# Fitting an antibody to the charged helices of a lichenan-specific enzyme IIA

How do you grip a surface that is mostly charge? The target is the lichenan-specific phosphotransferase enzyme IIA component from Bacillota, and this site is a helical patch crowded with glutamates, with lysines and an arginine mixed in. Burying such groups costs them their water, so an antibody Fv has to offer something in return.

Target sequence: MEEVLMEIIANAGSARSKAMESIVKVKNGHSELAKNSIEEANTFLEKAYNVQTKLIQDEVAGNKTELNLLMVHAQDHLMNAMTVRDLAEEIVEIYERFS

Starting Fv: VH: EVQLQESGPSLVKPSQTLSLTCSVTGDSITSDLWSWIRKFPGNKLEYMGYINDEGKSYYHPSLKSRISITRDTSKNQYYLQLNSVTTEDTATYYCARGSLKYWGQGTSVTVSS VL: DIVLTQSPATLSVTPGDSVSLSCRASQSVRLSLHWYQQKSHESPRLLIKYADILMSGIPSRFSGSGSGTDFTLSINSVETEDFGMYFCQQSRTTLRTFGGGTKLEIK

All structures and binding effects here are computed and would need confirming by experiment. Numbering runs sequentially along each chain, without an antibody scheme. Each round is built on, and compared with, the working design, meaning the best so far.

## Round 1: heavy-chain S to I at position 31, light-chain Y to V at position 50

Heavy-chain S31 hydrogen-bonds to target H30 through the backbone. Light-chain Y50 lies against target E96 and R97 and hydrogen-bonds to both. The variant is expected to surpass the starting design in binding, and becomes the working design.

I31 keeps the backbone bond. V50 loses the bond to E96 but retains the packing and the backbone bond to R97. A compact hydrophobe may be enough against the carbon stems of these side chains, though either mutation could explain the gain.

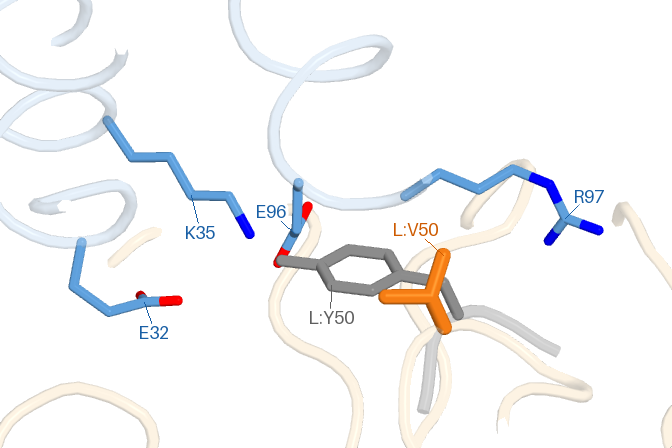
Light-chain Y to V at position 50, old side chain gray and new orange, with target E32, K35, E96 and R97 in blue. Throughout, dashed lines are the polar contacts of just the one model drawn; the text follows the consensus of the predictions, so the two can differ.

## Round 2: heavy-chain L to S at position 33 and D to Y at position 53

Heavy-chain L33 rests on target E32 and L33, while D53 touches the same leucine and forms a salt bridge with target K25. What follows for predicted binding is severe impairment.

No reliable complex emerges. Losing a hydrophobic contact and a charge pair together is a plausible cause.

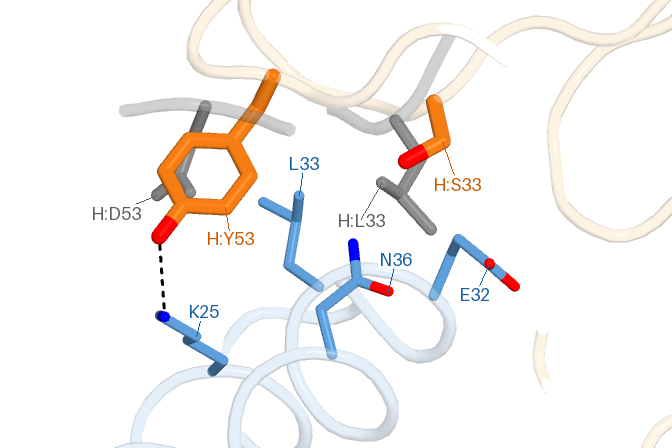
Heavy-chain L to S at position 33 and D to Y at position 53, with target K25, E32, L33 and N36.

## Round 3: heavy-chain G to E at position 98, light-chain S to T at position 32

Heavy-chain G98 grazes target E32, and light-chain S32 grazes target K35 and E96. From what the model says, this pair likely diminishes binding.

Both replacements make only marginal contact. Putting an acid near target E32 may be unfavorable, but the contacts show no clear cause.

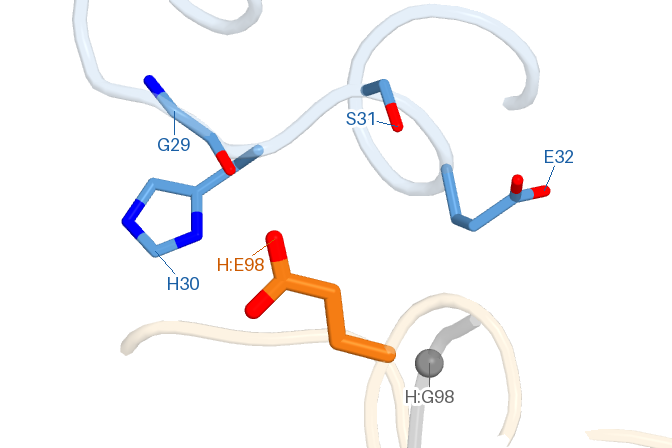
Heavy-chain G to E at position 98, with target G29, H30, S31 and E32.

## Round 4: heavy-chain L to N at position 33 and Y to F at position 58

Heavy-chain L33 covers target E32 and L33, and Y58 lies on target N36 and hydrogen-bonds to E40. So here's the deal: predicted binding is about the same, and the working design stays.

N33 hydrogen-bonds to target N36, while F58 has no lasting contact and heavy-chain N52 lets go of N36. The new bond may offset those losses.

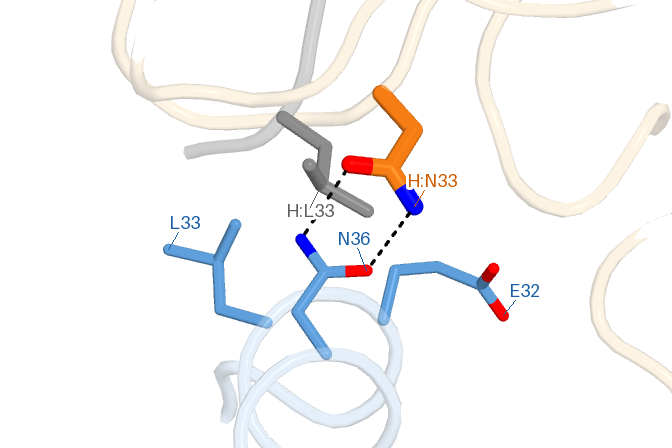
Heavy-chain L to N at position 33, with target E32, L33 and N36.

## Round 5: heavy-chain D to Y at position 53, light-chain L to F at position 31

Heavy-chain D53 pairs with target K25, and light-chain L31 only brushes target E93 and R97. The variant is expected to fall far short of the working design in binding.

The model cannot place it with confidence. Tyrosine at 53, shared with round 2, is the natural suspect.

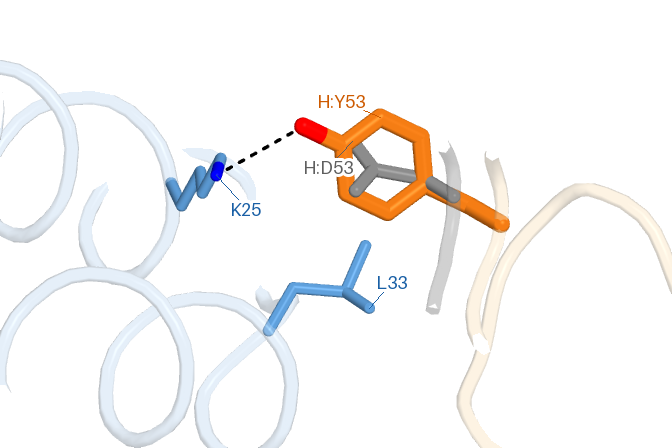
Heavy-chain D to Y at position 53, with target K25 and L33.

## Round 6: heavy-chain L to R at position 33, light-chain S to T at position 32

Heavy-chain L33 sits against target E32 and L33, and light-chain S32 skims target K35 and E96. The predicted result is badly impaired binding.

There is no trustworthy structure to inspect. Round 3 also carried T32 and lost less, so arginine may fit poorly here despite the nearby acid.

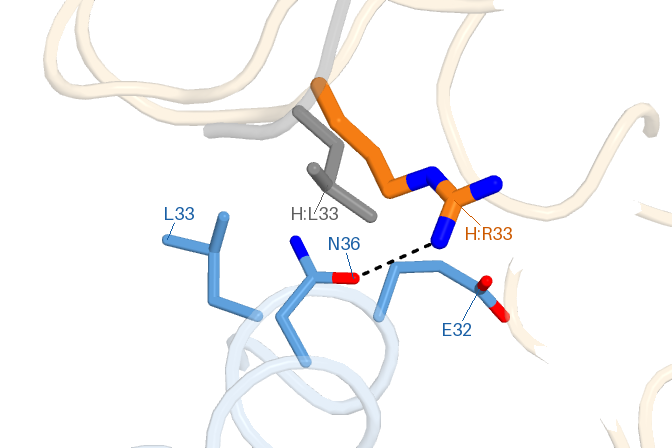
Heavy-chain L to R at position 33, with target E32, L33 and N36.

## Round 7: heavy-chain D to Y at position 53 and G to R at position 98

Heavy-chain D53 contacts target K25 and L33, while G98 hardly reaches target E32. According to the model, these mutations likely diminish binding sharply.

Y53 hydrogen-bonds to K25 and lies on target L33 and N36, and R98 forms salt bridges with target E32 and E39. However, heavy-chain Y50 and N52 lose their hydrogen bonds to N36. The added bulk may disturb that polar cluster.

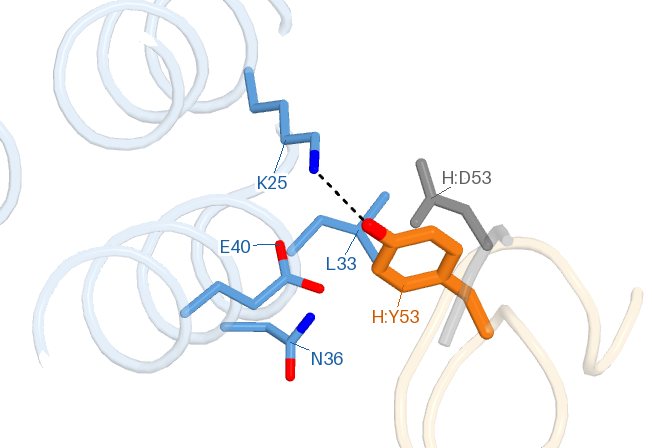
Heavy-chain D to Y at position 53, with target K25, L33, N36 and E40.

## Round 8: heavy-chain N to Y at position 52 and G to H at position 98

Heavy-chain N52 hydrogen-bonds to target N36 and E40, and G98 sits at the fringe of target E32. Here the modelled binding is about the same, so neither mutation is kept.

Y52 settles on target L33, H98 grazes target G29 and S31, and light-chain S32 gains a hydrogen bond to target K35. These contacts may compensate for the lost asparagine.

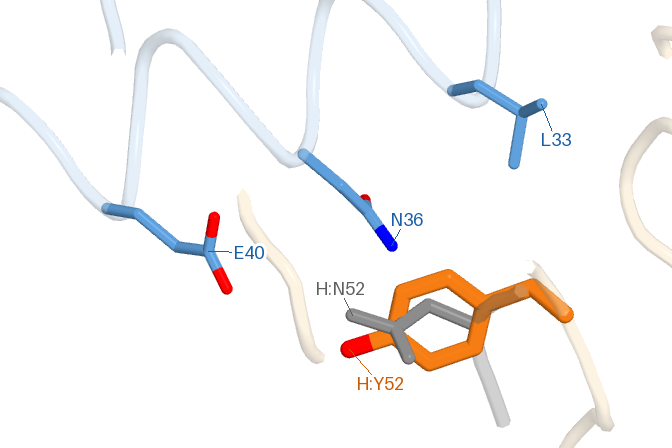
Heavy-chain N to Y at position 52, with target L33, N36 and E40.

## Round 9: heavy-chain S to G at position 99, light-chain R to W at position 30

Heavy-chain S99 brushes target E32, while light-chain R30 forms salt bridges with target E90 and E93. The variant is expected to fall short of the working design in binding.

G99 remains marginal. W30 lies on E93 but cannot balance its charge, and light-chain R92 also loses its salt bridge to target E89. Leaving these acids unpaired probably hurts.

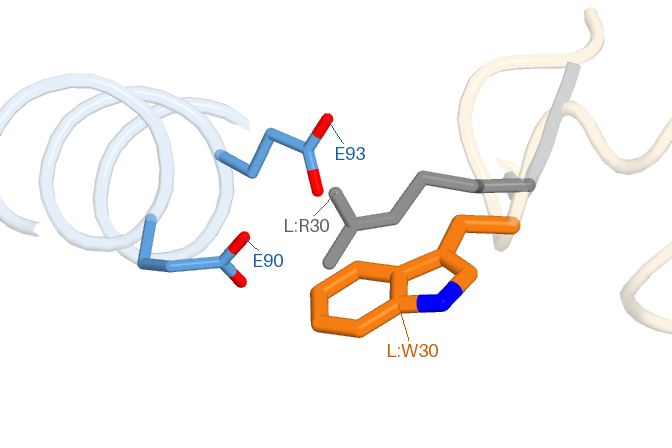
Light-chain R to W at position 30, with target E90 and E93.

## Round 10: heavy-chain L to E at position 33, light-chain L to N at position 31

Heavy-chain L33 rests on target E32 and L33, and light-chain L31 skims target E93 and R97. What follows, computationally, is impaired binding.

N31 now leans on E93. Heavy-chain E33 preserves the packing but brings its negative charge close to target E32, so repulsion is a reasonable explanation.

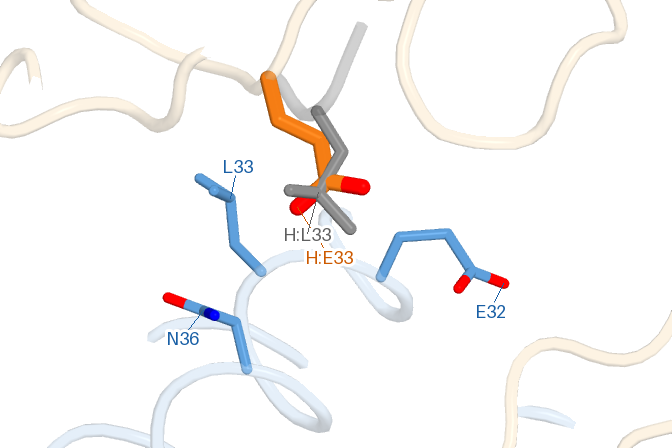
Heavy-chain L to E at position 33, with target E32, L33 and N36.

## Round 11: heavy-chain Y to R at position 58, light-chain R to L at position 30

Heavy-chain Y58 contacts target N36 and E40, and light-chain R30 pairs with target E90 and E93. The model says this combination likely diminishes binding a great deal.

R58 finds a salt bridge with target E39, but L30 scarcely reaches E93. As in round 9, removing the positive charge at 30 looks costly.

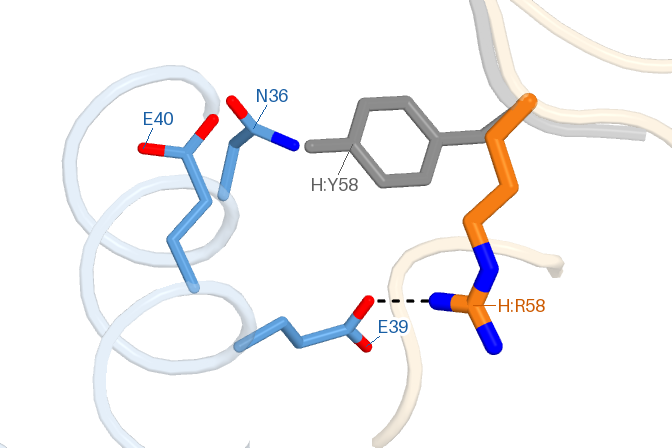
Heavy-chain Y to R at position 58, with target N36, E39 and E40.

## Round 12: heavy-chain Y to W at position 50, light-chain I to V at position 53

Heavy-chain Y50 lies on and hydrogen-bonds to target N36, and light-chain I53 rests on target R97. So here's the deal: this variant is predicted to bind better, and becomes the working design.

W50 covers N36 without the hydrogen bond, and V53 still meets R97. Heavy-chain N52 and Y58 lose their bonds to target E40, while light-chain K49 gains one to the backbone of target E96. The broader ring may fit better, though its contribution is not isolated.

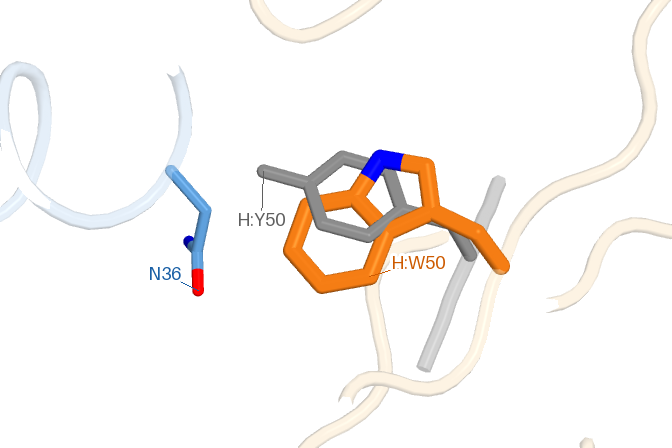
Heavy-chain Y to W at position 50, with target N36.

## Round 13: heavy-chain I to T at position 31 and G to K at position 98

Heavy-chain I31 makes the backbone bond to target H30, and G98 grazes target E32. The variant is expected to trail the working design badly in binding.

T31 loses that bond, K98 lies on E32 without a salt bridge, and heavy-chain N52 loses its bond to target N36. As with arginine, a long cation at 98 may displace its neighbors.

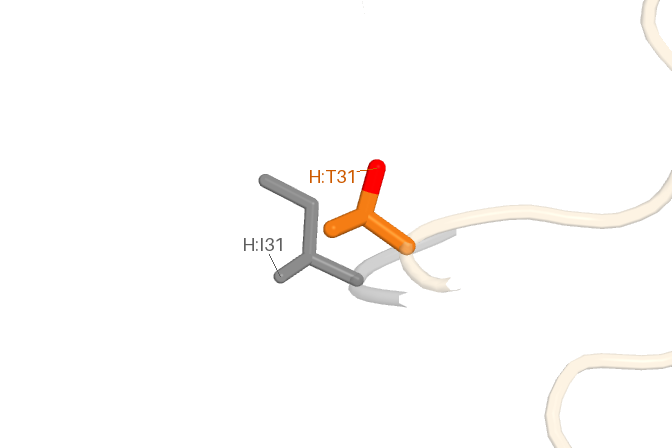
Heavy-chain I to T at position 31, with no target residue near enough to draw.

## Round 14: light-chain S to F at position 32 and R to Y at position 96

Light-chain S32 skims target K35 and E96, and R96 forms a salt bridge with target E32. The computed consequence is a large impairment of binding.

F32 presses against target K35, E93 and E96, and Y96 hydrogen-bonds to target E32. The extra packing probably cannot repay covering charged groups and giving up an ion pair.

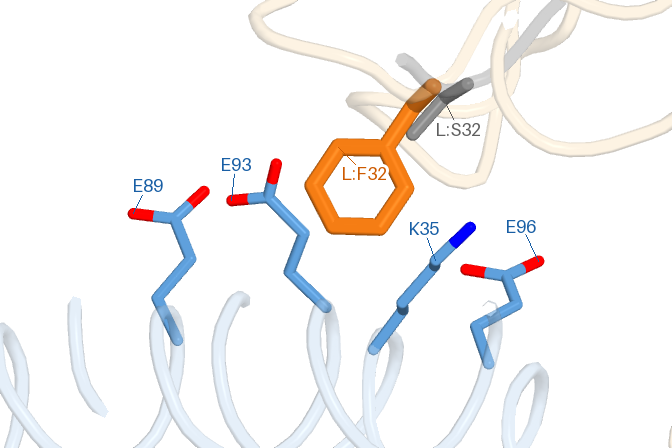
Light-chain S to F at position 32, with target K35, E89, E93 and E96.

## Round 15: heavy-chain I to Q at position 31, light-chain L to K at position 31

Heavy-chain I31 bonds to target H30 through the backbone, and light-chain L31 brushes target E93 and R97. From what the model says, the pair likely has no real effect on binding, and is not kept.

Q31 preserves the backbone bond, which needs no particular side chain. K31 approaches the like charge of R97, perhaps tolerably because it is peripheral.

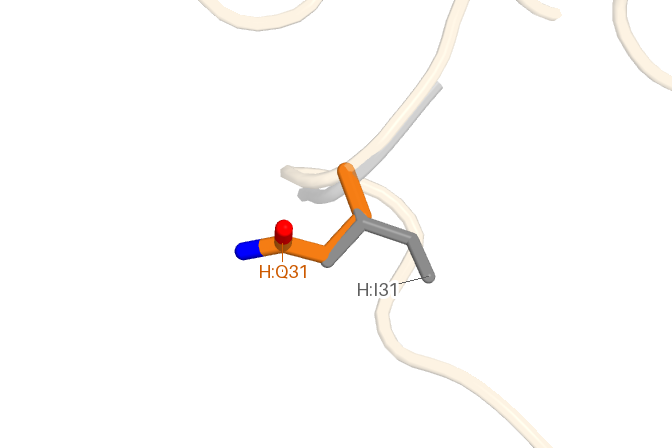
Heavy-chain I to Q at position 31, with no target residue close enough to show.

## Round 16: heavy-chain S to A at position 99, light-chain R to K at position 96

Heavy-chain S99 grazes target E32, the salt-bridge partner of light-chain R96. This variant is predicted to bind better, and takes over as the working design.

A99 stays marginal. K96 keeps the salt bridge and also packs against E32, while light-chain T94 gains contact with target K35 and N36. The slimmer cation may let the loop settle closer, though alanine could contribute.

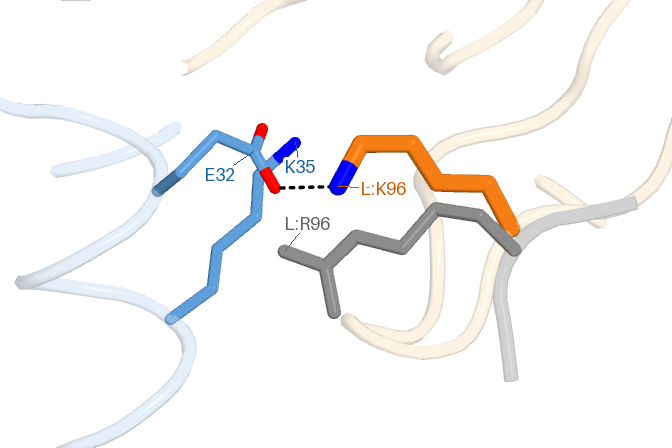
Light-chain R to K at position 96, with target E32 and K35.

## Round 17: heavy-chain L to V at position 33 and D to E at position 53

Heavy-chain L33 covers target E32 and L33, and D53 now just rests on that target leucine. The variant is expected to fall far short of the working design in binding.

V33 keeps its contacts and E53 forms a salt bridge with target K25, yet light-chain T94 loses its packing on target K35, N36 and E39. The local contacts do not explain the drop; the whole Fv may have shifted.

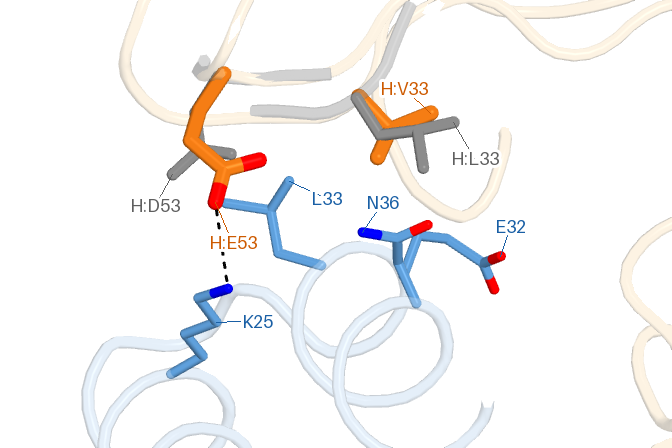
Heavy-chain L to V at position 33 and D to E at position 53, with target K25, E32, L33 and N36.

## The resulting design

The best design comes from round 16 and carries the mutations of rounds 1, 12 and 16. It is predicted to bind far better than the start, with a confidently modelled interface.

Final Fv: VH: EVQLQESGPSLVKPSQTLSLTCSVTGDSITIDLWSWIRKFPGNKLEYMGWINDEGKSYYHPSLKSRISITRDTSKNQYYLQLNSVTTEDTATYYCARGALKYWGQGTSVTVSS VL: DIVLTQSPATLSVTPGDSVSLSCRASQSVRLSLHWYQQKSHESPRLLIKVADVLMSGIPSRFSGSGSGTDFTLSINSVETEDFGMYFCQQSRTTLKTFGGGTKLEIK

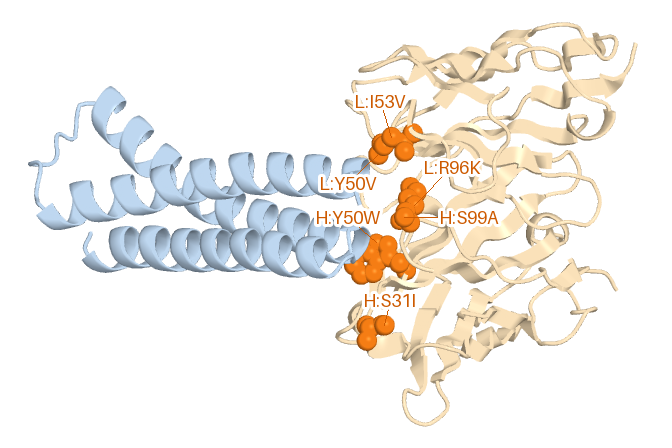
The whole final complex, target pale blue and binder pale orange, with side chains that differ from the start as orange spheres.

## What this target wants

The predictions favor well-placed cations on the light chain: R30 for target E90 and E93, R92 for E89, and K96 for E32. Around target R97 they favor light-chain D52 as the counter-charge, with compact valines at 50 and 53. Light-chain S91 and T94 supply small polar groups for target K35 and E39.

On the heavy chain, they favor W50 and N52 at target N36, L33 and D53 against target L33, a backbone bond from position 31 to H30, and a small residue at 99. Heavy-chain K56 pairs with target E40.

They disfavor charged residues at heavy-chain 33 and 98, tyrosine or glutamate at heavy-chain 53, larger residues at light-chain 32, and hydrophobes replacing light-chain R30. All these mutations came in pairs, so individual blame is inferred. Throughout, a new salt bridge is no guarantee of better predicted binding when neighboring contacts are lost.